# A nanobody against prefoldin subunit 1

The starting design is a nanobody (VHH) that lies across a helix and the neighbouring strands of prefoldin subunit 1 from Pichia. Its CDR loops mainly meet the helix, while its framework covers the strands. All structures and effects on binding described here are computer predictions, not measurements.

Target sequence: MSDVKQMVMEMQVQLSKHREELQRTLNTIENVSRNNSLIEKSMKDIKNSNEKFVWESVGRAFVKIPITEYEIEMKSKIRDNIESMNNLNKKKHYLETSIKNTMDSLKKVIGTQ

Starting nanobody: QVQLVESGGALVQPGGSLRLSCAASGFTFRISFSRWYRQAPGKEREWVAGIYNRDGTTKYEDSVKGRFTISRDDARNTVYLQMNSLKPEDTAVYYCAKLVLPRVGEYKDYWGQGTQVTVSS

Backbone model:
């Protein structure tokens, strides 16, 4: 009796931890996707402005940077974000599988009581 | 503790050369870009050169292209600016900046204190 109760409690703790981590992972995916959309809109607006330079906030300073360099920076940020989303999607799949397996195991343990 | 320390600034004659260094310490995050900026007296700070850590691509502002070379030494965590054929208009405080990605989707910029380059006869 005490061994089964301890096992159930440990599975419930693990499940709670994985669900919290899954929610954090999902939130991060959404924020990164939103950030990419904002970057794409910014580049479109700057391209339509016909300007040669932009003022970029870098730390505590505003610096003058050519639009061509700004575009390279923004494209690199998008690429970094896509790589991060790919890694986060792998983590999401792992957590979803782990949660399902823990739930299935918990049902089996409870069902034998 | 994150630090960027520039060095190598000096007084040189026109046509001379200098090598600036930007040593980084205390970074626990991936550095995405390293850049050099400069600010002449009474002028805005402007981009000079950049190096992208992902593929080592280098880019230069038009007025320094062919004269300045940015490079990096990953073992020493240091970025260099080799400045050749220096002109009086290159006189400025040169700043190193590094753009890092401490969290997914969030970039943070770090600056050095600057190093003075003076080109005068």
């Amino acid at each position: 009796m005490s061994d089964v109760k301890q096992m159930v409690m440990e599975m419930q703790v693990q499940l709670s931890k994985h669900r919290e981590e899954l929610q954090r992972t999902l939130n991060t995916i959404e924020n990164v996707s939103r950030n990419n959309s904002l970057i794409e809109k910014s580049m479109k607006d700057i391209k339509n402005s016909n300007e040669k330079f932009v003022w970029e906030s870098v730390g505590r300073a505003f610096v003058k940077i050519p639009i061509t360099e700004y575009e390279i920076e923004m494209k690199s940020k998008i690429r970094d974000n896509i790589e991060s989303m790919n890694n986060l999607n792998k983590k999401k799949h792992y957590l979803e599988t782990s949660i399902k397996n823990t739930m299935d195991s918990l049902k089996k343990v409870i069902g034998t009581q | 503790q994150v630090q960027l320390v520039e060095s190598g600034g000096a007084l040189v004659q026109p046509g001379g050369s200098l090598r600036l260094s930007c040593a980084a310490s205390g970074f626990t995050f991936r550095i995405s870009f390293s850049r050099w900026y400069r600010q002449a007296p009474g002028k805005e700070r402007e981009w000079v050169a950049g190096i992208y850590n992902r593929d080592g691509t280098t880019k230069y502002e038009d007025s320094v292209k062919g004269r300045f070379t940015i490079s990096r030494d990953d073992a020493r965590n240091t970025v260099y600016l080799q400045m050749n054929s220096l002109k009086p208009e290159d006189t400025a405080v040169y700043y190193c900046a590094k753009l890092v990605l401490p969290r997914v989707g969030e970039y943070k910029d770090y600056w050095g204190q600057g190093t003075q380059v003076t080109v005068s006869s």

Numbering runs sequentially along each chain, not by an antibody scheme. Binder arginines R30, R35 and R54 form salt bridges with the target's acidic side chains, and binder Y37, R45 and W111 gather around target V63. In CDR3, V104 rests against target T28 and S84, and Y107 against target K77.

1. What does V104N do in CDR3? It is expected to hurt. The valine packs against target T28 and S84, whereas the asparagine variant cannot be placed on the target with confidence. This spot may prefer a nonpolar side chain, since an amide is costly to bury without hydrogen-bond partners. The starting design remains the running best.

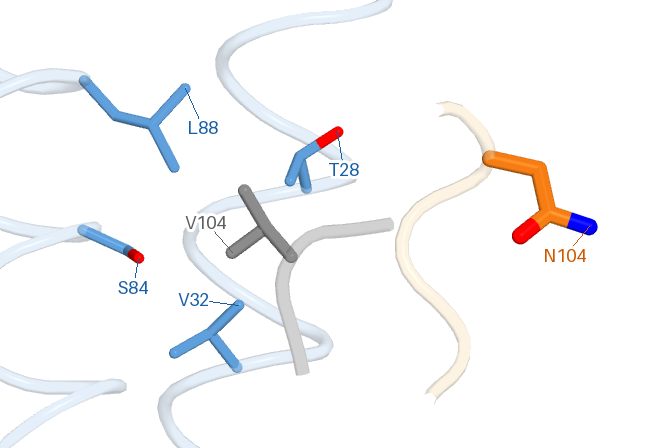
V104N overlaid on the earlier pose, with the old side chain gray, the new one orange, and target T28, V32, S84 and L88 blue. The close-ups each come from a single predicted structure, whose polar contacts are dashed; the text counts only contacts that most of the models share.

2. How does Y107N fare in the same loop? The prediction is that it hurts, so it is dropped. The tyrosine lies against target K77 and hydrogen-bonds to D80. No reliable arrangement emerges with asparagine, which is probably too short to do both jobs.

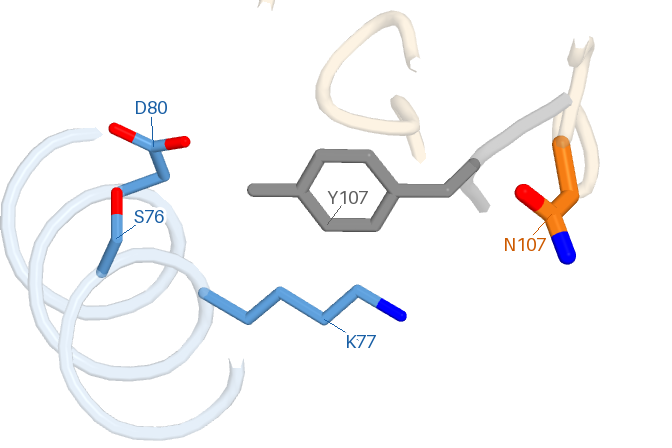
Y107N overlaid on the earlier pose, beside target S76, K77 and D80.

3. What happens when G105I adds a branched side chain to CDR3? It is expected to hurt and is not kept. The glycine only grazes target V32, N35 and N81, and the variant's position on the target is uncertain. Isoleucine may crowd the gap or restrict a bend that glycine allows.

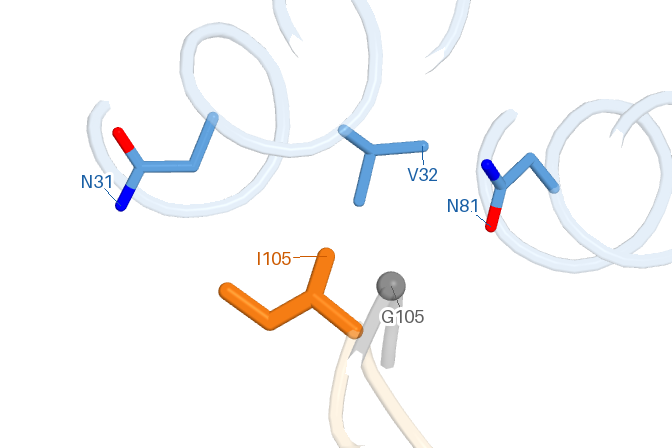
G105I with target N31, V32 and N81.

4. What comes of F33L in CDR1? This replacement is expected to help, and the variant becomes the running best. Phenylalanine and leucine both pack against target E73, so the contacts do not explain the gain. The smaller leucine may simply fit better along the glutamate's carbon chain.

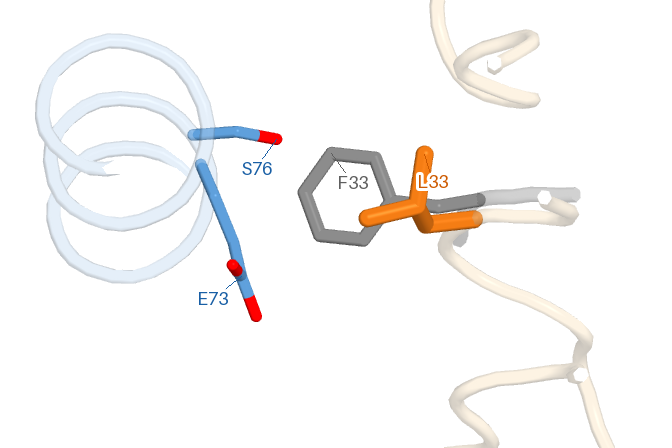
F33L with target E73 and S76.

5. How does G105A in CDR3 compare with the running best? It is expected to make little difference and is left out. Alanine's methyl group settles against target V32 and N35, which glycine hardly reaches, but that packing brings no predicted advantage.

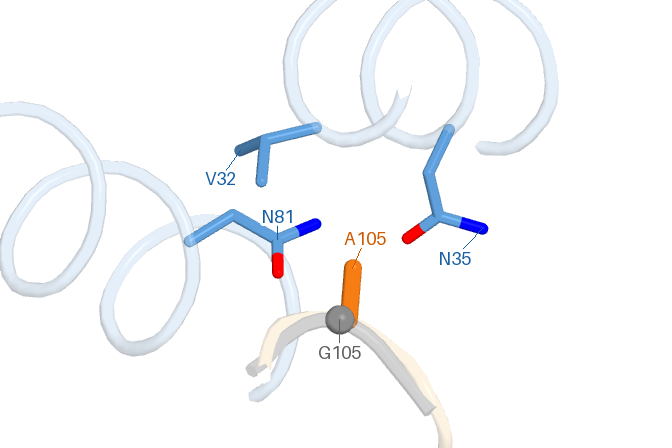
G105A with target V32, N35 and N81.

6. What follows from D109W, near the end of CDR3? It is expected to help, and it joins F33L in the running best. Both side chains rest on target V58, a nonpolar neighbour that plausibly suits an indole ring better than a carboxylate. Elsewhere, binder Y107 switches its hydrogen bond from target D80 to N81, and binder Y52 loses its bond to the backbone of target E73.

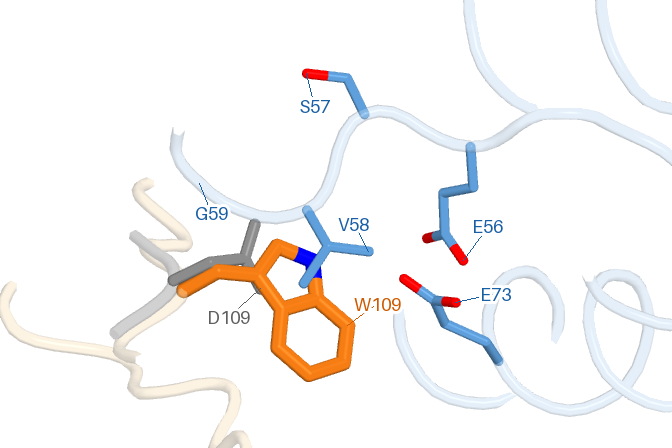
D109W with target E56, S57, V58, G59 and E73.

7. What is the effect of L101A in CDR3? It is predicted to help and is carried forward. The leucine has no lasting contact with the target, and alanine merely brushes D80. Around it, however, binder I31 now packs against target S76, binder L99 meets target K77, and binder Y107 regains its hydrogen bond to target D80. The benefit seems indirect, as though less bulk lets the loops settle onto the helix.

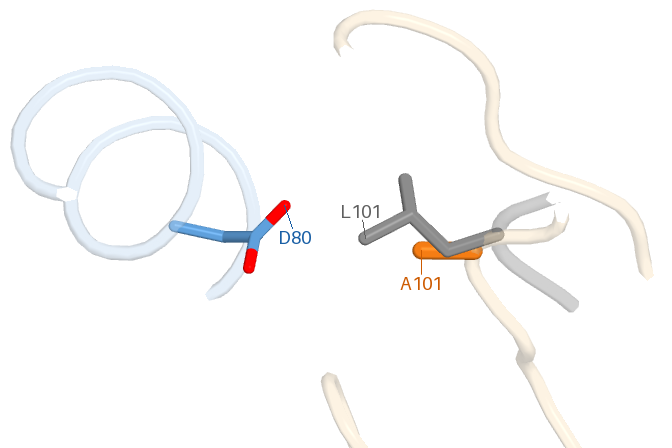
L101A with target D80.

8. What does G105A do with W109 and A101 in place? Here it is expected to hurt, so glycine stays. Alanine again meets target V32 and N35, and binder R54 gains a salt bridge to target D80, but the I31, L99 and Y107 contacts gained in trial 7 disappear. A replacement that is neutral in one design can be costly in another, perhaps because the loop now sits differently.

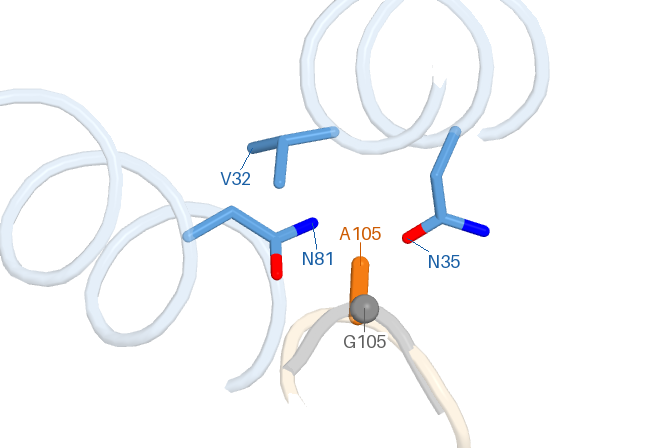
G105A beside target V32, N35 and N81.

9. Does V104I in CDR3 change the prediction? The variant comes out about level with the running best, which keeps valine. Isoleucine leans on target L88 in place of T28 and S84. Together with trial 1, this suggests that nonpolar character matters more here than the exact partner.

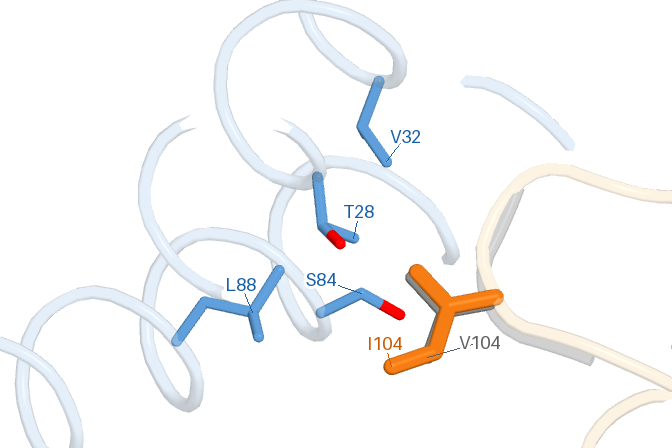
V104I with target T28, V32, S84 and L88.

10. How does the design respond to Y107W in CDR3? The replacement is expected to hurt and is set aside. Tyrosine packs against target K77, D80 and N81, hydrogen-bonding to D80, N81 and the K77 backbone. Tryptophan still lies on K77 and D80 but makes none of those bonds, so a ring alone seems insufficient. Binder I31 also leaves target S76, and binder W109 loses the packing and hydrogen bond it has with target E73 in the running best.

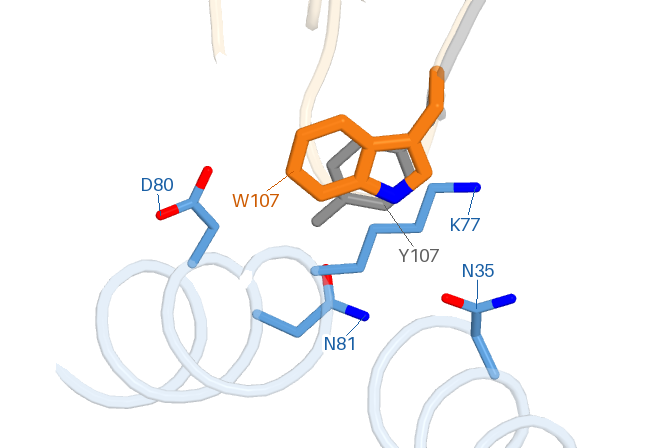
Y107W with target N35, K77, D80 and N81.

11. What about R54K in CDR2? No clear change is expected, and arginine stays. It forms a salt bridge with target E83 but also presses against the like-charged target R79, while lysine only skims E83. Losing an attraction and a repulsion together may roughly cancel out.

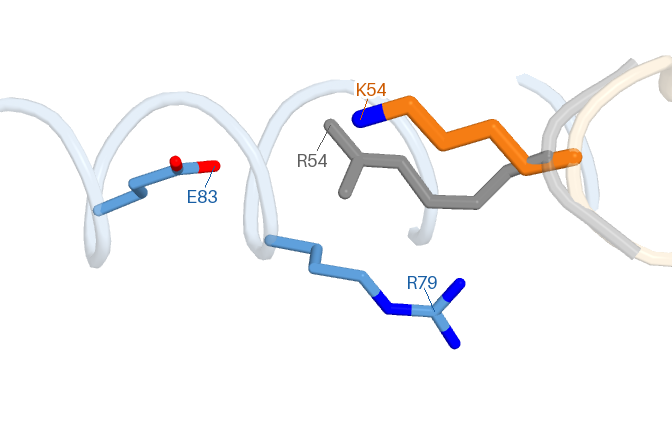
R54K with target R79 and E83.

12. Where does R30H in CDR1 leave the design? It is expected to hurt badly and is discarded. Arginine packs against target D80 and forms a salt bridge with it, whereas histidine, shorter and mostly uncharged, scarcely reaches it. Binder I31 loses target S76, and binder W109 loses target E73. A new salt bridge from binder R54 to target D80 apparently cannot compensate.

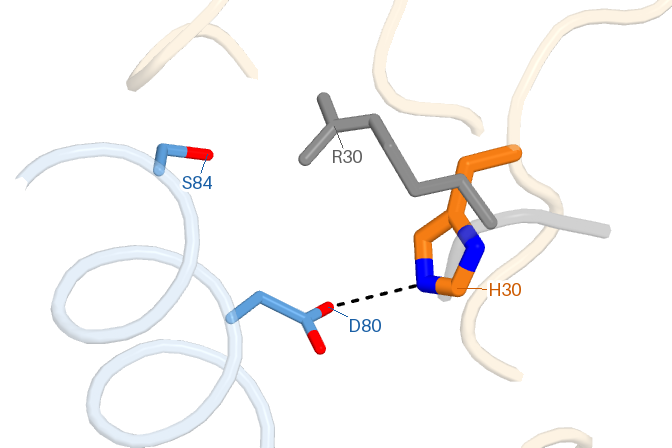
R30H with target D80 and S84.

13. What does K59M bring to CDR2? It is predicted to hurt, so lysine remains. Either side chain lies against target I72, leaving no clear local explanation. The cost may arise further away: binder R35 gains packing with target E69, but binder I31 parts from target S76 and binder Y107 loses its hydrogen bond to target D80.

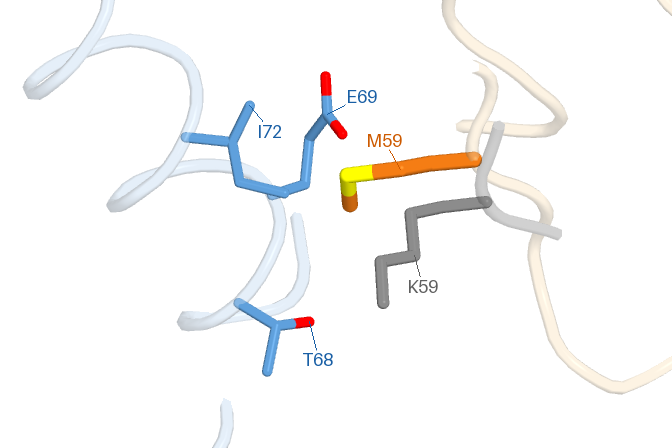
K59M with target T68, E69 and I72.

14. How does I31T play out in CDR1? The expectation is that it hurts, and the running best stands. Isoleucine rests on target S76, while the smaller, more polar threonine finds no steady partner. Target D80 gains a salt bridge with binder R54 but loses its bridge with R30 and its packing and hydrogen bond with Y107. Isoleucine may therefore help hold those binder residues in position.

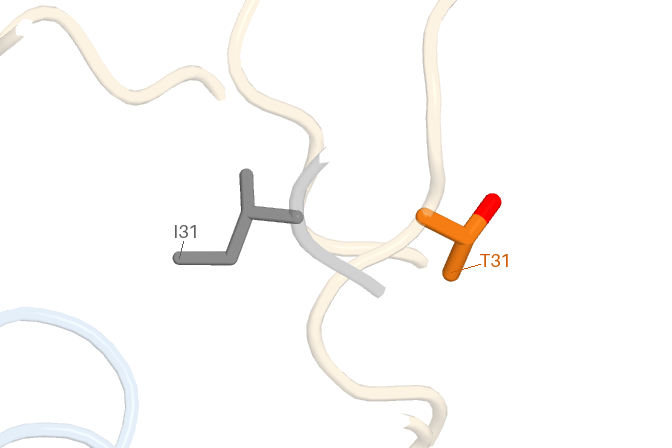
I31T with the old binder overlaid on the new pose and no target residue near enough to draw.

15. What results from A97D at the base of CDR3? It is expected to hurt severely and is rejected. Alanine sits just within reach of target V58, and with aspartate no dependable model of the complex emerges. A charge is probably hard to accommodate beside this nonpolar patch.

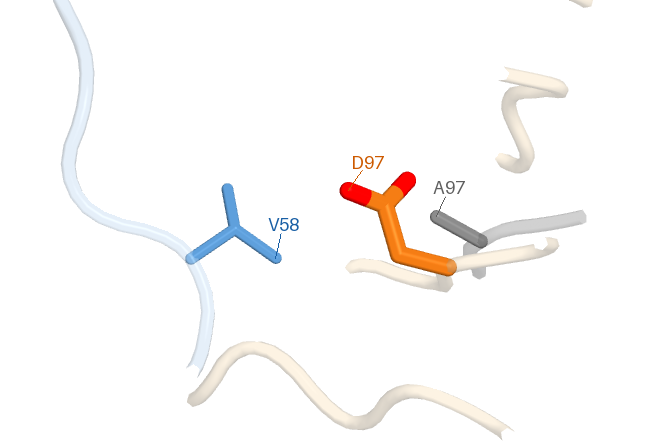
A97D with target V58.

16. What happens with I31D in CDR1? This is expected to hurt, so isoleucine is retained. Aspartate gives up the packing against target S76 without finding another stable contact, and binder Y107 loses its hydrogen bond to target D80. As with threonine, a polar side chain seems a poor substitute for isoleucine's nonpolar bulk.

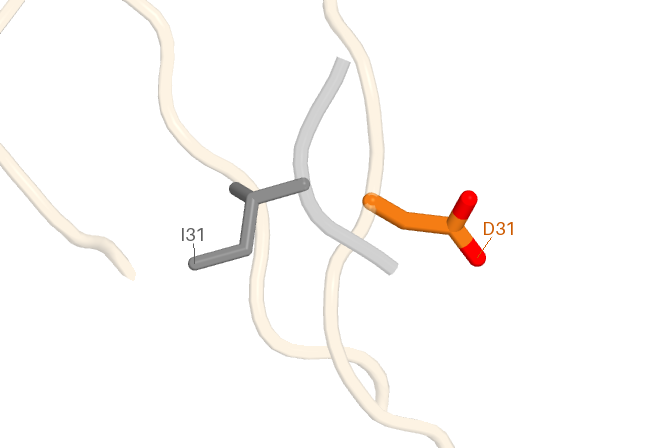
I31D with the old binder overlaid on the new pose and no target residue within drawing range.

17. How does L33N fare in CDR1? It is expected to hurt greatly and is not adopted. Leucine packs against target E73, which asparagine only grazes. Binder I31 and L99 lose their packing, and binder Y107 its bond to the target K77 backbone, although binder Y52 and R54 pick up target E73 and D80 respectively. Since phenylalanine also packs here, the position appears to need a nonpolar surface despite its charged partner.

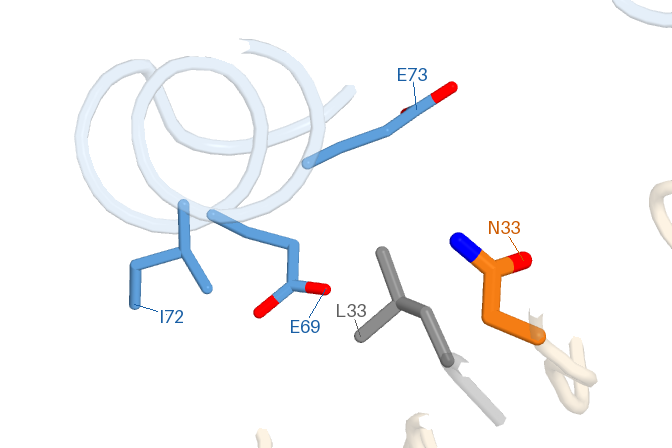
L33N with target E69, I72 and E73.

The best design overall carries F33L, L101A and D109W. It is predicted to bind far better than the starting design, with moderate confidence in its modelled interface.

Final nanobody: QVQLVESGGALVQPGGSLRLSCAASGFTFRISLSRWYRQAPGKEREWVAGIYNRDGTTKYEDSVKGRFTISRDDARNTVYLQMNSLKPEDTAVYYCAKLVAPRVGEYKWYWGQGTQVTVSS

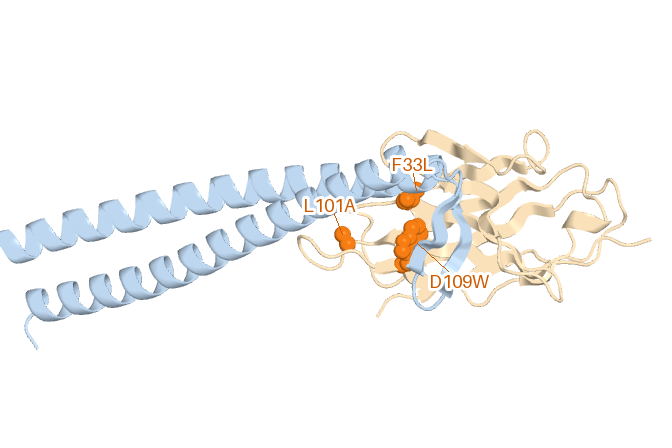
The whole final complex, with the target pale blue, the binder pale orange and the side chains that differ from the start as orange spheres.

Along this target's acidic helix, the predictions favor a binder that combines well-placed positive charges with nonpolar packing. Binder R30 pairs with target D80, and Y107 supplies both a ring and hydrogen bonds around target K77, D80 and N81. Aliphatic side chains suit binder positions 31 and 33, against target S76 and E73. Binder position 104 accepts valine or isoleucine, and 54 arginine or lysine, while 59 does better with lysine than methionine. Small residues are favored within CDR3, with alanine at 101 and glycine at 105.

Over the strands, the predictions favor a nonpolar cover, including binder W109 on target V58. Binder Y37, R45 and W111 around target V63, W47 on target P66, and the R35 salt bridges to target E56 and E73 persist from the start, though no trial tests them. The changes to avoid are polar side chains at binder positions 31, 33 and 104, aspartate at 97, added bulk at 105, and giving up R30 or Y107.